Scientist: Which surface of the target does this binder cover?

Colleague: A patch of helices, strands and loops on a winged helix-turn-helix domain-containing protein from Gammaproteobacteria. All structures and outcomes here are computed predictions, not measurements.

Scientist: The target sequence is: MSQNSTCAPAAESGPEANIIDTSAPAQRARLLAALRQRAVTTLEARRDLNVFVLGVRIFELRQEGHPIVNRLIPLLDDQGRPHSRVAQYSMQQEVA

The starting 87-residue minibinder is: SEELEKLFKKVVQAAKEVEAVLQKYKGQEKKEKEKAREILKIVKKYAKPMKELKKIVDNNPPTPILENARPILQDLYLNKEEAERAQ

The two are predicted to dock like this:
């Protein structure tokens, strides 16, 4: 029995949040799930959510009616380099 | 505003093309210069609509289309800067 492949697919976390899936719907699902828990920066989305063009995904989520707001904040990236204008996105208010 | 919608669509297309390059090179850190060349080719192809849309965004009060454009432009310019640095 070799159900225990050496590959532990990240897809087992849930049907709507598949980190390996690079399709736009999967990216939106991961991004939306993250936004329900915390604010998400462009750098974090690239690093943690496998979303490289966050602005397009945010545009699409806003088109779907999600109340996402953004602000520009200063951050250091993973290599310690300063970025003065990193977009940070958050869900505006309570869950309906 | 017909012209604005055309610019917006071109800039969205640019972002989607950059995304495809980033996904193509995911996990291939030894090919950073090749990735950068492809990204800069896309940025050059769309440079005119990117500049025009940024100018409109920077010089006009916010509207829904302009506020949607701002993060997309920001992503494009971030990728441009990173690609230039990798060259």
């Amino acid at each position: 029995m070799s159900q225990n492949s050496t590959c532990a697919p990240a897809a087992e976390s849930g049907p709507e949040a598949n980190i390996i899936d690079t399709s736009a719907p999967a990216q939106r699902a991961r991004l939306l799930a993250a936004l329900r828990q915390r604010a998400v920066t462009t750098l974090e989305a690239r690093r943690d959510l496998n979303v490289f063009v966050l602005g397009v995904r945010i545009f699409e989520l806003r088109q779907e009616g999600h109340p996402i707001v953004n602000r520009l904040i200063p951050l250091l990236d993973d290599q310690g380099r300063p970025h003065s204008r990193v977009a940070q996105y958050s869900m505006q208010q309570e869950v309906a | 505003s017909e012209e604005l919608e055309k610019l917006f669509k071109k800039v969205v297309q640019a972002a989607k093309e950059v995304e495809a390059v980033l996904q193509k090179y995911k996990g291939q850190e030894k090919k950073e210069k090749e990735k950068a060349r492809e990204i800069l080719k896309i940025v050059k192809k769309y440079a005119k609509p990117m500049k025009e849309l940024k100018k409109i965004v920077d010089n006009n009060p916010p509207t829904p289309i302009l506020e949607n454009a701002r993060p997309i432009l920001q992503d494009l310019y971030l990728n441009k800067e990173e690609a230039e640095r990798a060259q």

In binder helix 3, Asn79 grazes target Arg46 and Phe52. Is the N79D mutant predicted to bind more strongly?

Colleague: Yes, and it becomes the incumbent, the design to beat. Asp79 forms a salt bridge with target Arg46, which binder Glu82 gives up. Position 79 may be the better place for that negative charge.

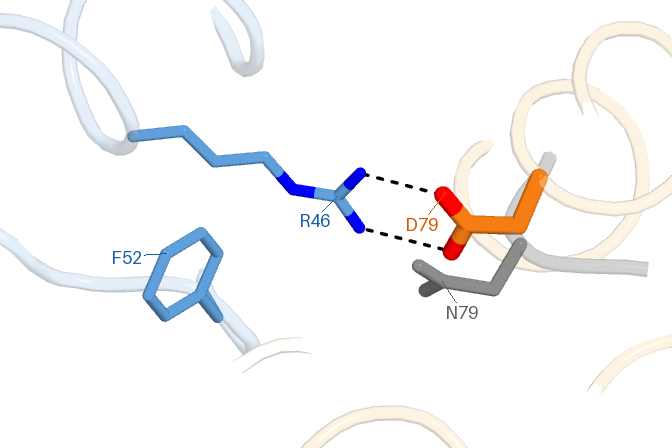
N79D beside target Arg46 and Phe52, with the old side chain gray, the new one orange and target residues blue. Here and below, any dashes link polar atoms that lie close in one sampled model; only those that persist from model to model count as bonds in the text.

Scientist: Binder Ile65 has no steady contact, Pro71 rests on target Tyr89, and Gln74 on target Leu72. Does I65L/P71Y/Q74N impair binding?

Colleague: No, predicted binding is about the same, so the incumbent stays. Leu65 brushes target Phe59, Tyr71 covers target Asn70, Arg71, Leu72, Ala87 and Tyr89, and Asn74 hydrogen-bonds to the backbone of target Arg85. The added contacts bring no evident benefit.

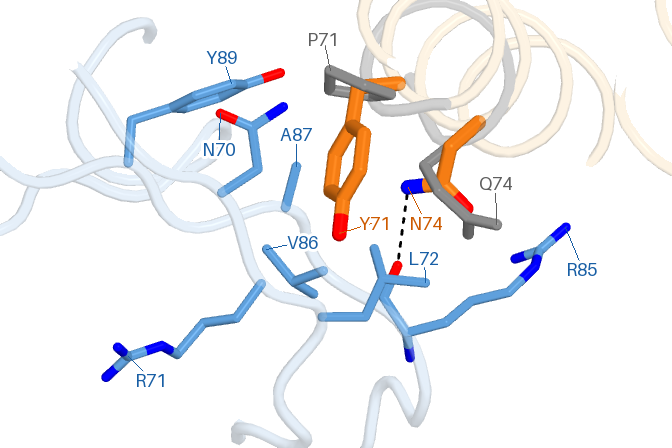
P71Y and Q74N near target Asn70, Leu72, Arg85 and Tyr89.

Scientist: Binder Leu22 and Lys26 lie against target Phe52, and Lys26 hydrogen-bonds to target Asn50. Rate L22R/K26T: helps, hurts, or neutral?

Colleague: Neutral in the prediction, and not kept. Arg22 retains target Phe52 but nears the positive target Arg46, while Thr26 loses the hydrogen bond. New bonds to the target backbone elsewhere may compensate.

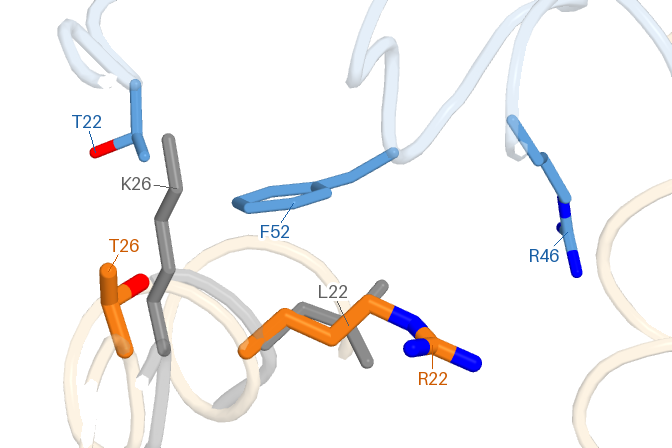
L22R/K26T near target Thr22, Arg46 and Phe52, with the old binder laid onto the new pose.

Scientist: Back to binder Pro71, on target Tyr89. What is the predicted consequence of P71Y alone?

Colleague: Decline. The tyrosine reaches only target Asn70, and binder Lys26 leaves target Phe52. The ring apparently seats poorly here, and proline stays.

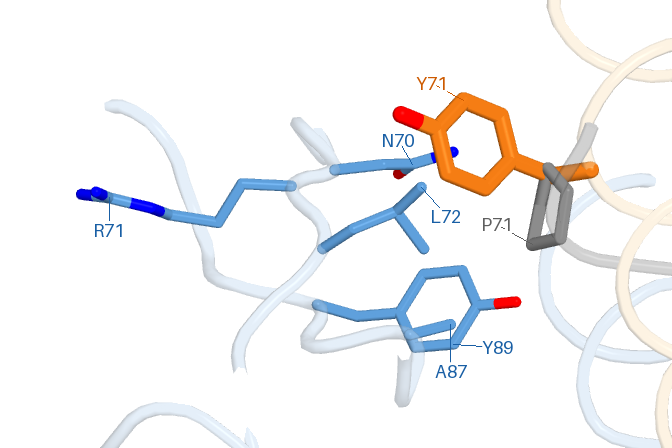
P71Y near target Asn70, Leu72 and Tyr89.

Scientist: Binder Ile72 sits against target Gly55 and Val56. Tell me if I72R compromises binding.

Colleague: Yes, predicted binding suffers badly, and no reliable pose emerges. A long, charged side chain probably cannot fit this close, nonpolar contact.

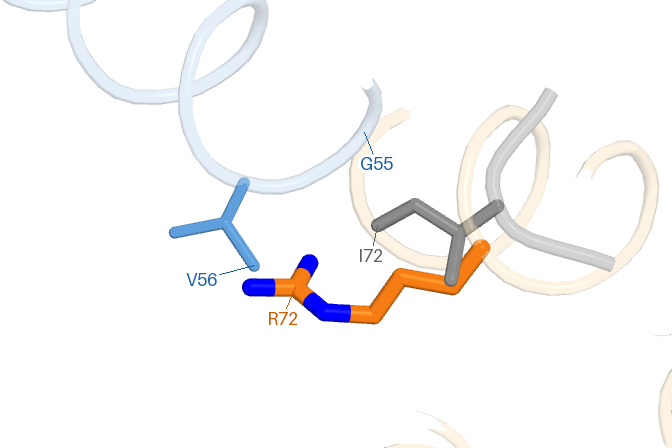
I72R beside target Gly55 and Val56.

Scientist: In binder helix 1, Glu19 hydrogen-bonds to target Gln27 and touches target Val53, while Gln23 meets target Phe52. Does E19G/Q23K lose or gain affinity?

Colleague: It gains predicted affinity and becomes the incumbent. Gly19 hardly touches the target, while Lys23 keeps target Phe52 and hydrogen-bonds to target Thr22. Binder Leu22 and Lys26 now reach target Arg46. Less bulk may let the helix settle, though neither replacement is isolated.

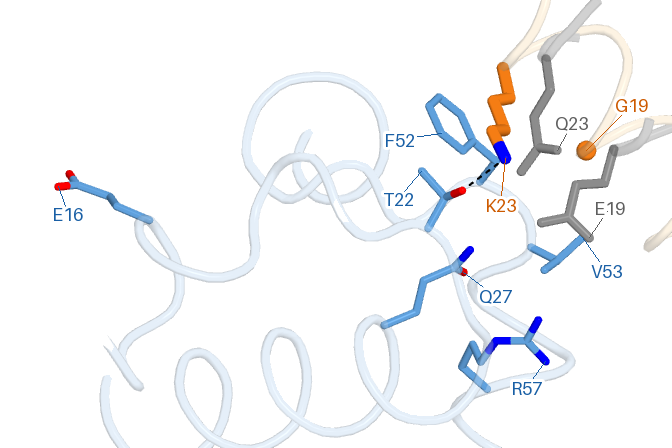
E19G/Q23K near target Thr22, Gln27, Phe52 and Val53.

Scientist: The binder's loop residue Lys26 hydrogen-bonds to target Asn50 and the backbone of target Arg46 and Arg47. Binder Asn68 touches target Phe59 and bonds to target Arg62, and binder Arg85 is near target Arg81. Is K26S/N68M/R85D predicted to bind more strongly?

Colleague: No, far more weakly. Ser26 and Met68 lose those hydrogen bonds, which probably outweighs the new salt bridge from Asp85 to target Arg81, but the blame cannot be divided.

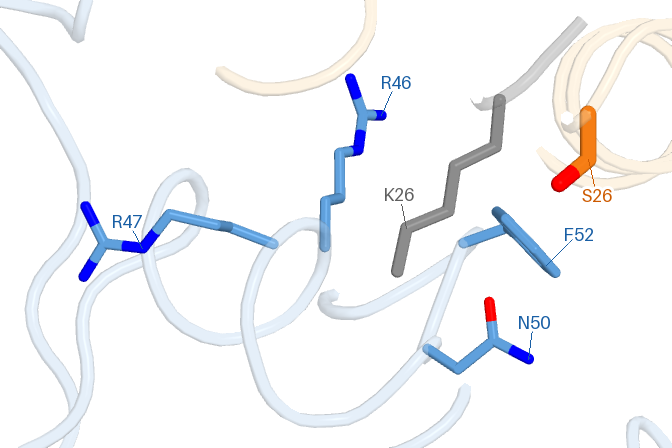
K26S beside target Arg46, Arg47, Asn50 and Phe52.

Scientist: Binder Gly19 just skims target Phe52 and Val53. Does G19Y impair binding?

Colleague: Yes, severely in the prediction, which cannot place the binder with confidence. There is probably no room for a ring.

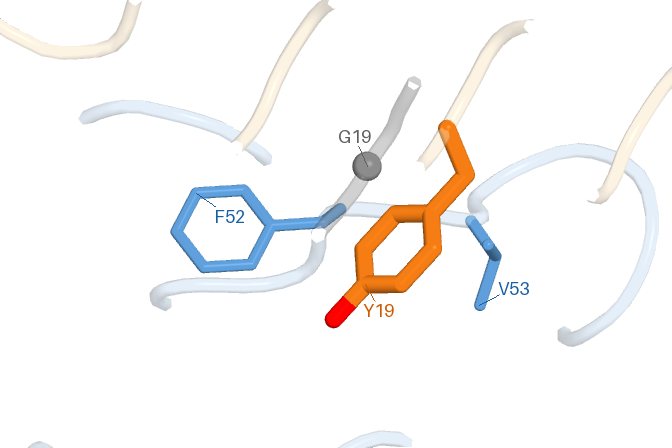
G19Y beside target Phe52 and Val53.

Scientist: Binder Pro71 still rests on target Tyr89. On this incumbent, does P71Y help, hurt, or do neither?

Colleague: It helps predicted binding greatly and is kept. Tyr71 spreads across the target strands, over Asn70, Arg71, Leu72, Ala87 and Tyr89. The same replacement hurt before E19G/Q23K, so that pair may position the binder to suit the ring.

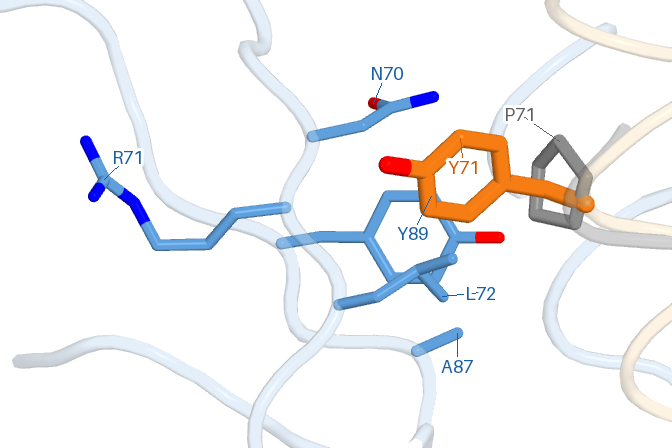
P71Y near target Asn70, Arg71, Leu72, Ala87 and Tyr89.

Scientist: Binder Lys23 bonds to target Thr22 and touches target Phe52, and binder Arg85 leans on target Arg81. A verdict on the predicted effect of K23Y/R85T?

Colleague: Decline. Tyr23 meets target Ile20 and Phe52 but loses the hydrogen bond, Thr85 scarcely reaches target Arg81, and binder Lys26 loses its bonds to the target backbone. Any of these could matter.

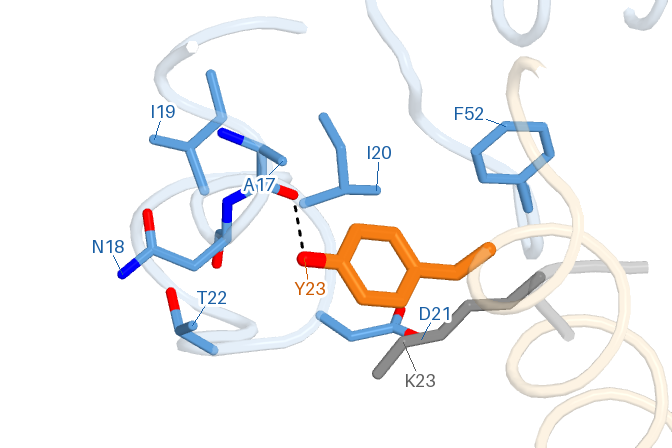
K23Y near target Ile20, Thr22 and Phe52.

Scientist: Binder Tyr71 lies across the target strands. Tell me if Y71E compromises binding.

Colleague: Yes, modelled binding weakens. Glu71 forms a salt bridge with target Arg62 but abandons target Arg71, Leu72 and Ala87. Broad coverage seems worth more than the charge pair.

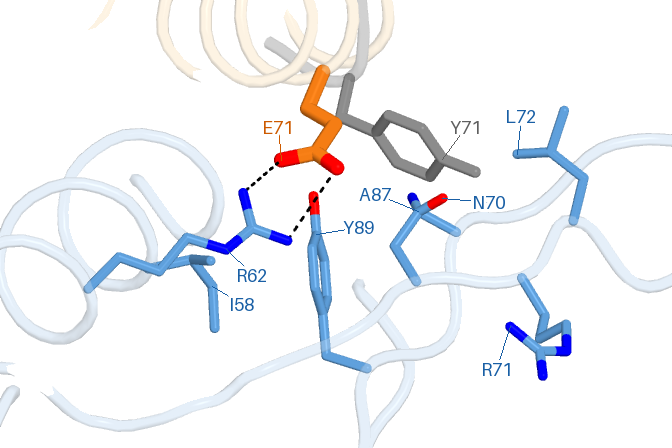
Y71E near target Arg62, Asn70 and Tyr89.

Scientist: With a larger ring replacing that tyrosine on the strands, does Y71W lose or gain affinity?

Colleague: It loses a great deal of predicted affinity. Trp71 keeps the other strand contacts but misses target Tyr89. Ring shape may matter, although the contacts hardly explain so large a drop.

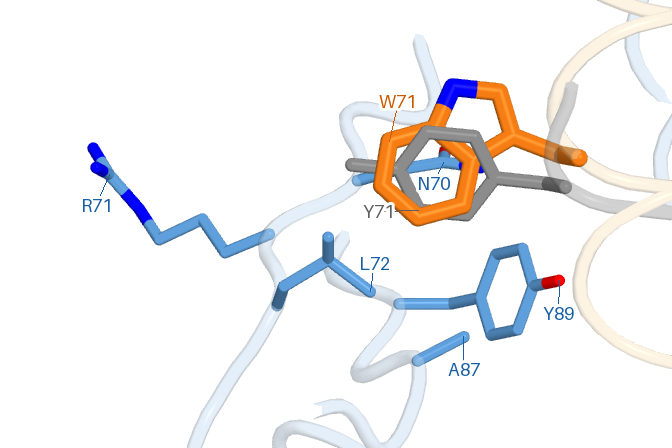
Y71W near target Asn70, Leu72, Ala87 and Tyr89.

Scientist: Binder Arg85 lies against target Arg81, positive beside positive. Is R85E predicted to bind more strongly?

Colleague: No, far more weakly. Glu85 only grazes that arginine and forms no salt bridge. The original side chain's packing may count for more than the repulsion.

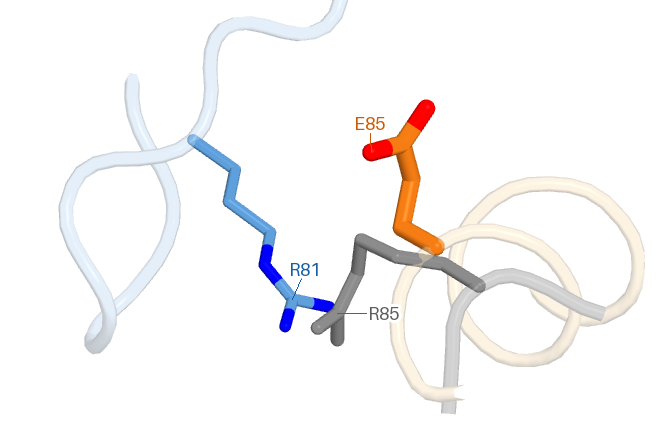
R85E beside target Arg81.

Scientist: Binder Gly19 skims target Phe52 and Val53, and Tyr71 covers the strands. Does G19E/Y71E impair binding?

Colleague: Yes, predicted binding falls steeply, despite salt bridges from Glu19 to target Arg57 and from Glu71 to target Arg62. Y71E alone costs less, suggesting that glycine suits position 19 better than glutamate.

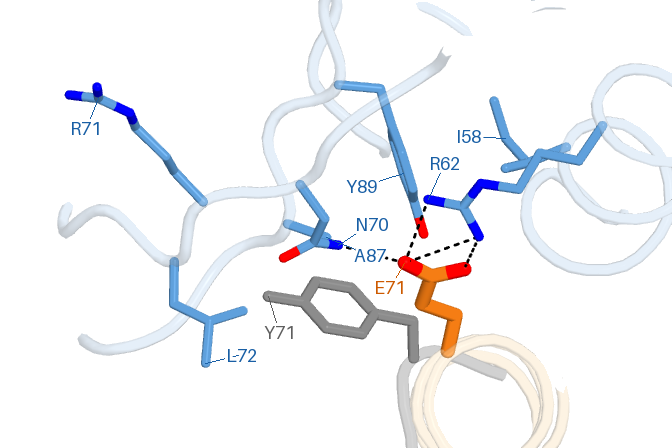
Y71E, from the double mutant, near target Arg62, Asn70 and Tyr89.

Scientist: Binder Arg70 is near target Arg85, and binder Asp75 hydrogen-bonds to target Thr42. How do you rate R70L/D75P?

Colleague: It hurts predicted binding badly. Leu70 has no lasting contact, Pro75 loses the hydrogen bond, and binder Tyr71 slips partly off the strands. Proline probably distorts helix 3, though its effect is not isolated.

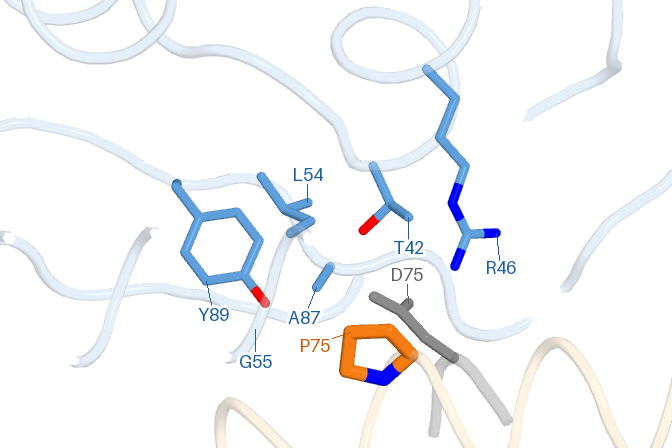
D75P near target Thr42, Arg46, Gly55 and Tyr89.

Scientist: Binder Ile65 has no steady partner, Gln74 touches target Leu72 and bonds to the backbone of target Arg85, and Leu78 meets target His83. Does I65L/Q74N/L78M lose or gain affinity?

Colleague: It gains predicted affinity and becomes the incumbent. Leu65 brushes target Phe59, Asn74 keeps the backbone bond, and Met78 settles against target Thr42. Flexible methionine may fit better, but the credit belongs to the set.

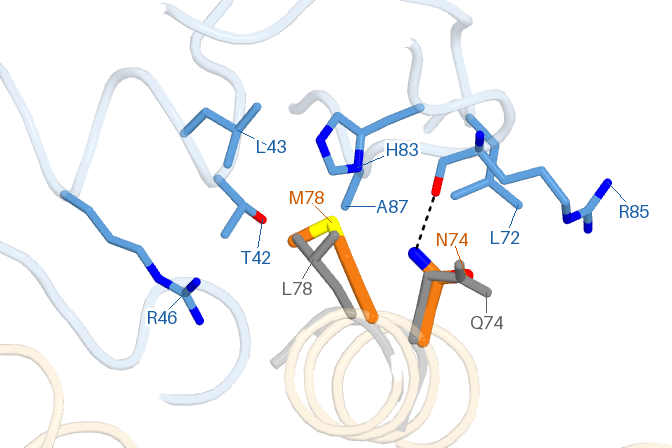
L78M and Q74N near target Thr42, Leu72, His83 and Arg85.

Scientist: Which design is best overall?

Colleague: That one, carrying E19G/Q23K/I65L/P71Y/Q74N/L78M/N79D. It is predicted to bind far better than the start, with a confidently modelled interface. Its sequence is: SEELEKLFKKVVQAAKEVGAVLKKYKGQEKKEKEKAREILKIVKKYAKPMKELKKIVDNNPPTPLLENARYILNDLYMDKEEAERAQ

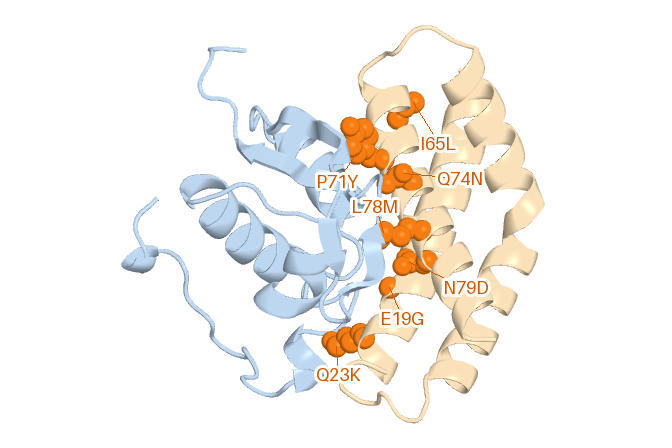
The final complex, with the target pale blue, the binder pale orange and side chains that differ from the start as orange spheres.

Scientist: So what does this target want from a binder?

Colleague: Along binder helix 3, the predictions favor tyrosine at 71 across the target strands, nonpolar Ile72 against target Gly55 and Val56, and an acid at 79 for target Arg46. Binder Asn68, Asn74 and Asp75 supply hydrogen bonds, and Met78 adds packing.

In binder helix 1 and the following loop, they favor glycine at 19, with lysines at 23 and 26 against target Phe52. Tyr71 pays off only with Gly19 and Lys23 in place. Binder Phe8 and Val12 cover target Phe59 and Val56.

They disfavor bulk at binder position 19, arginine at 72, glutamate or tryptophan at 71, glutamate at 85, and probably proline at 75. A new salt bridge is seldom expected to repay lost packing or hydrogen bonds on this surface.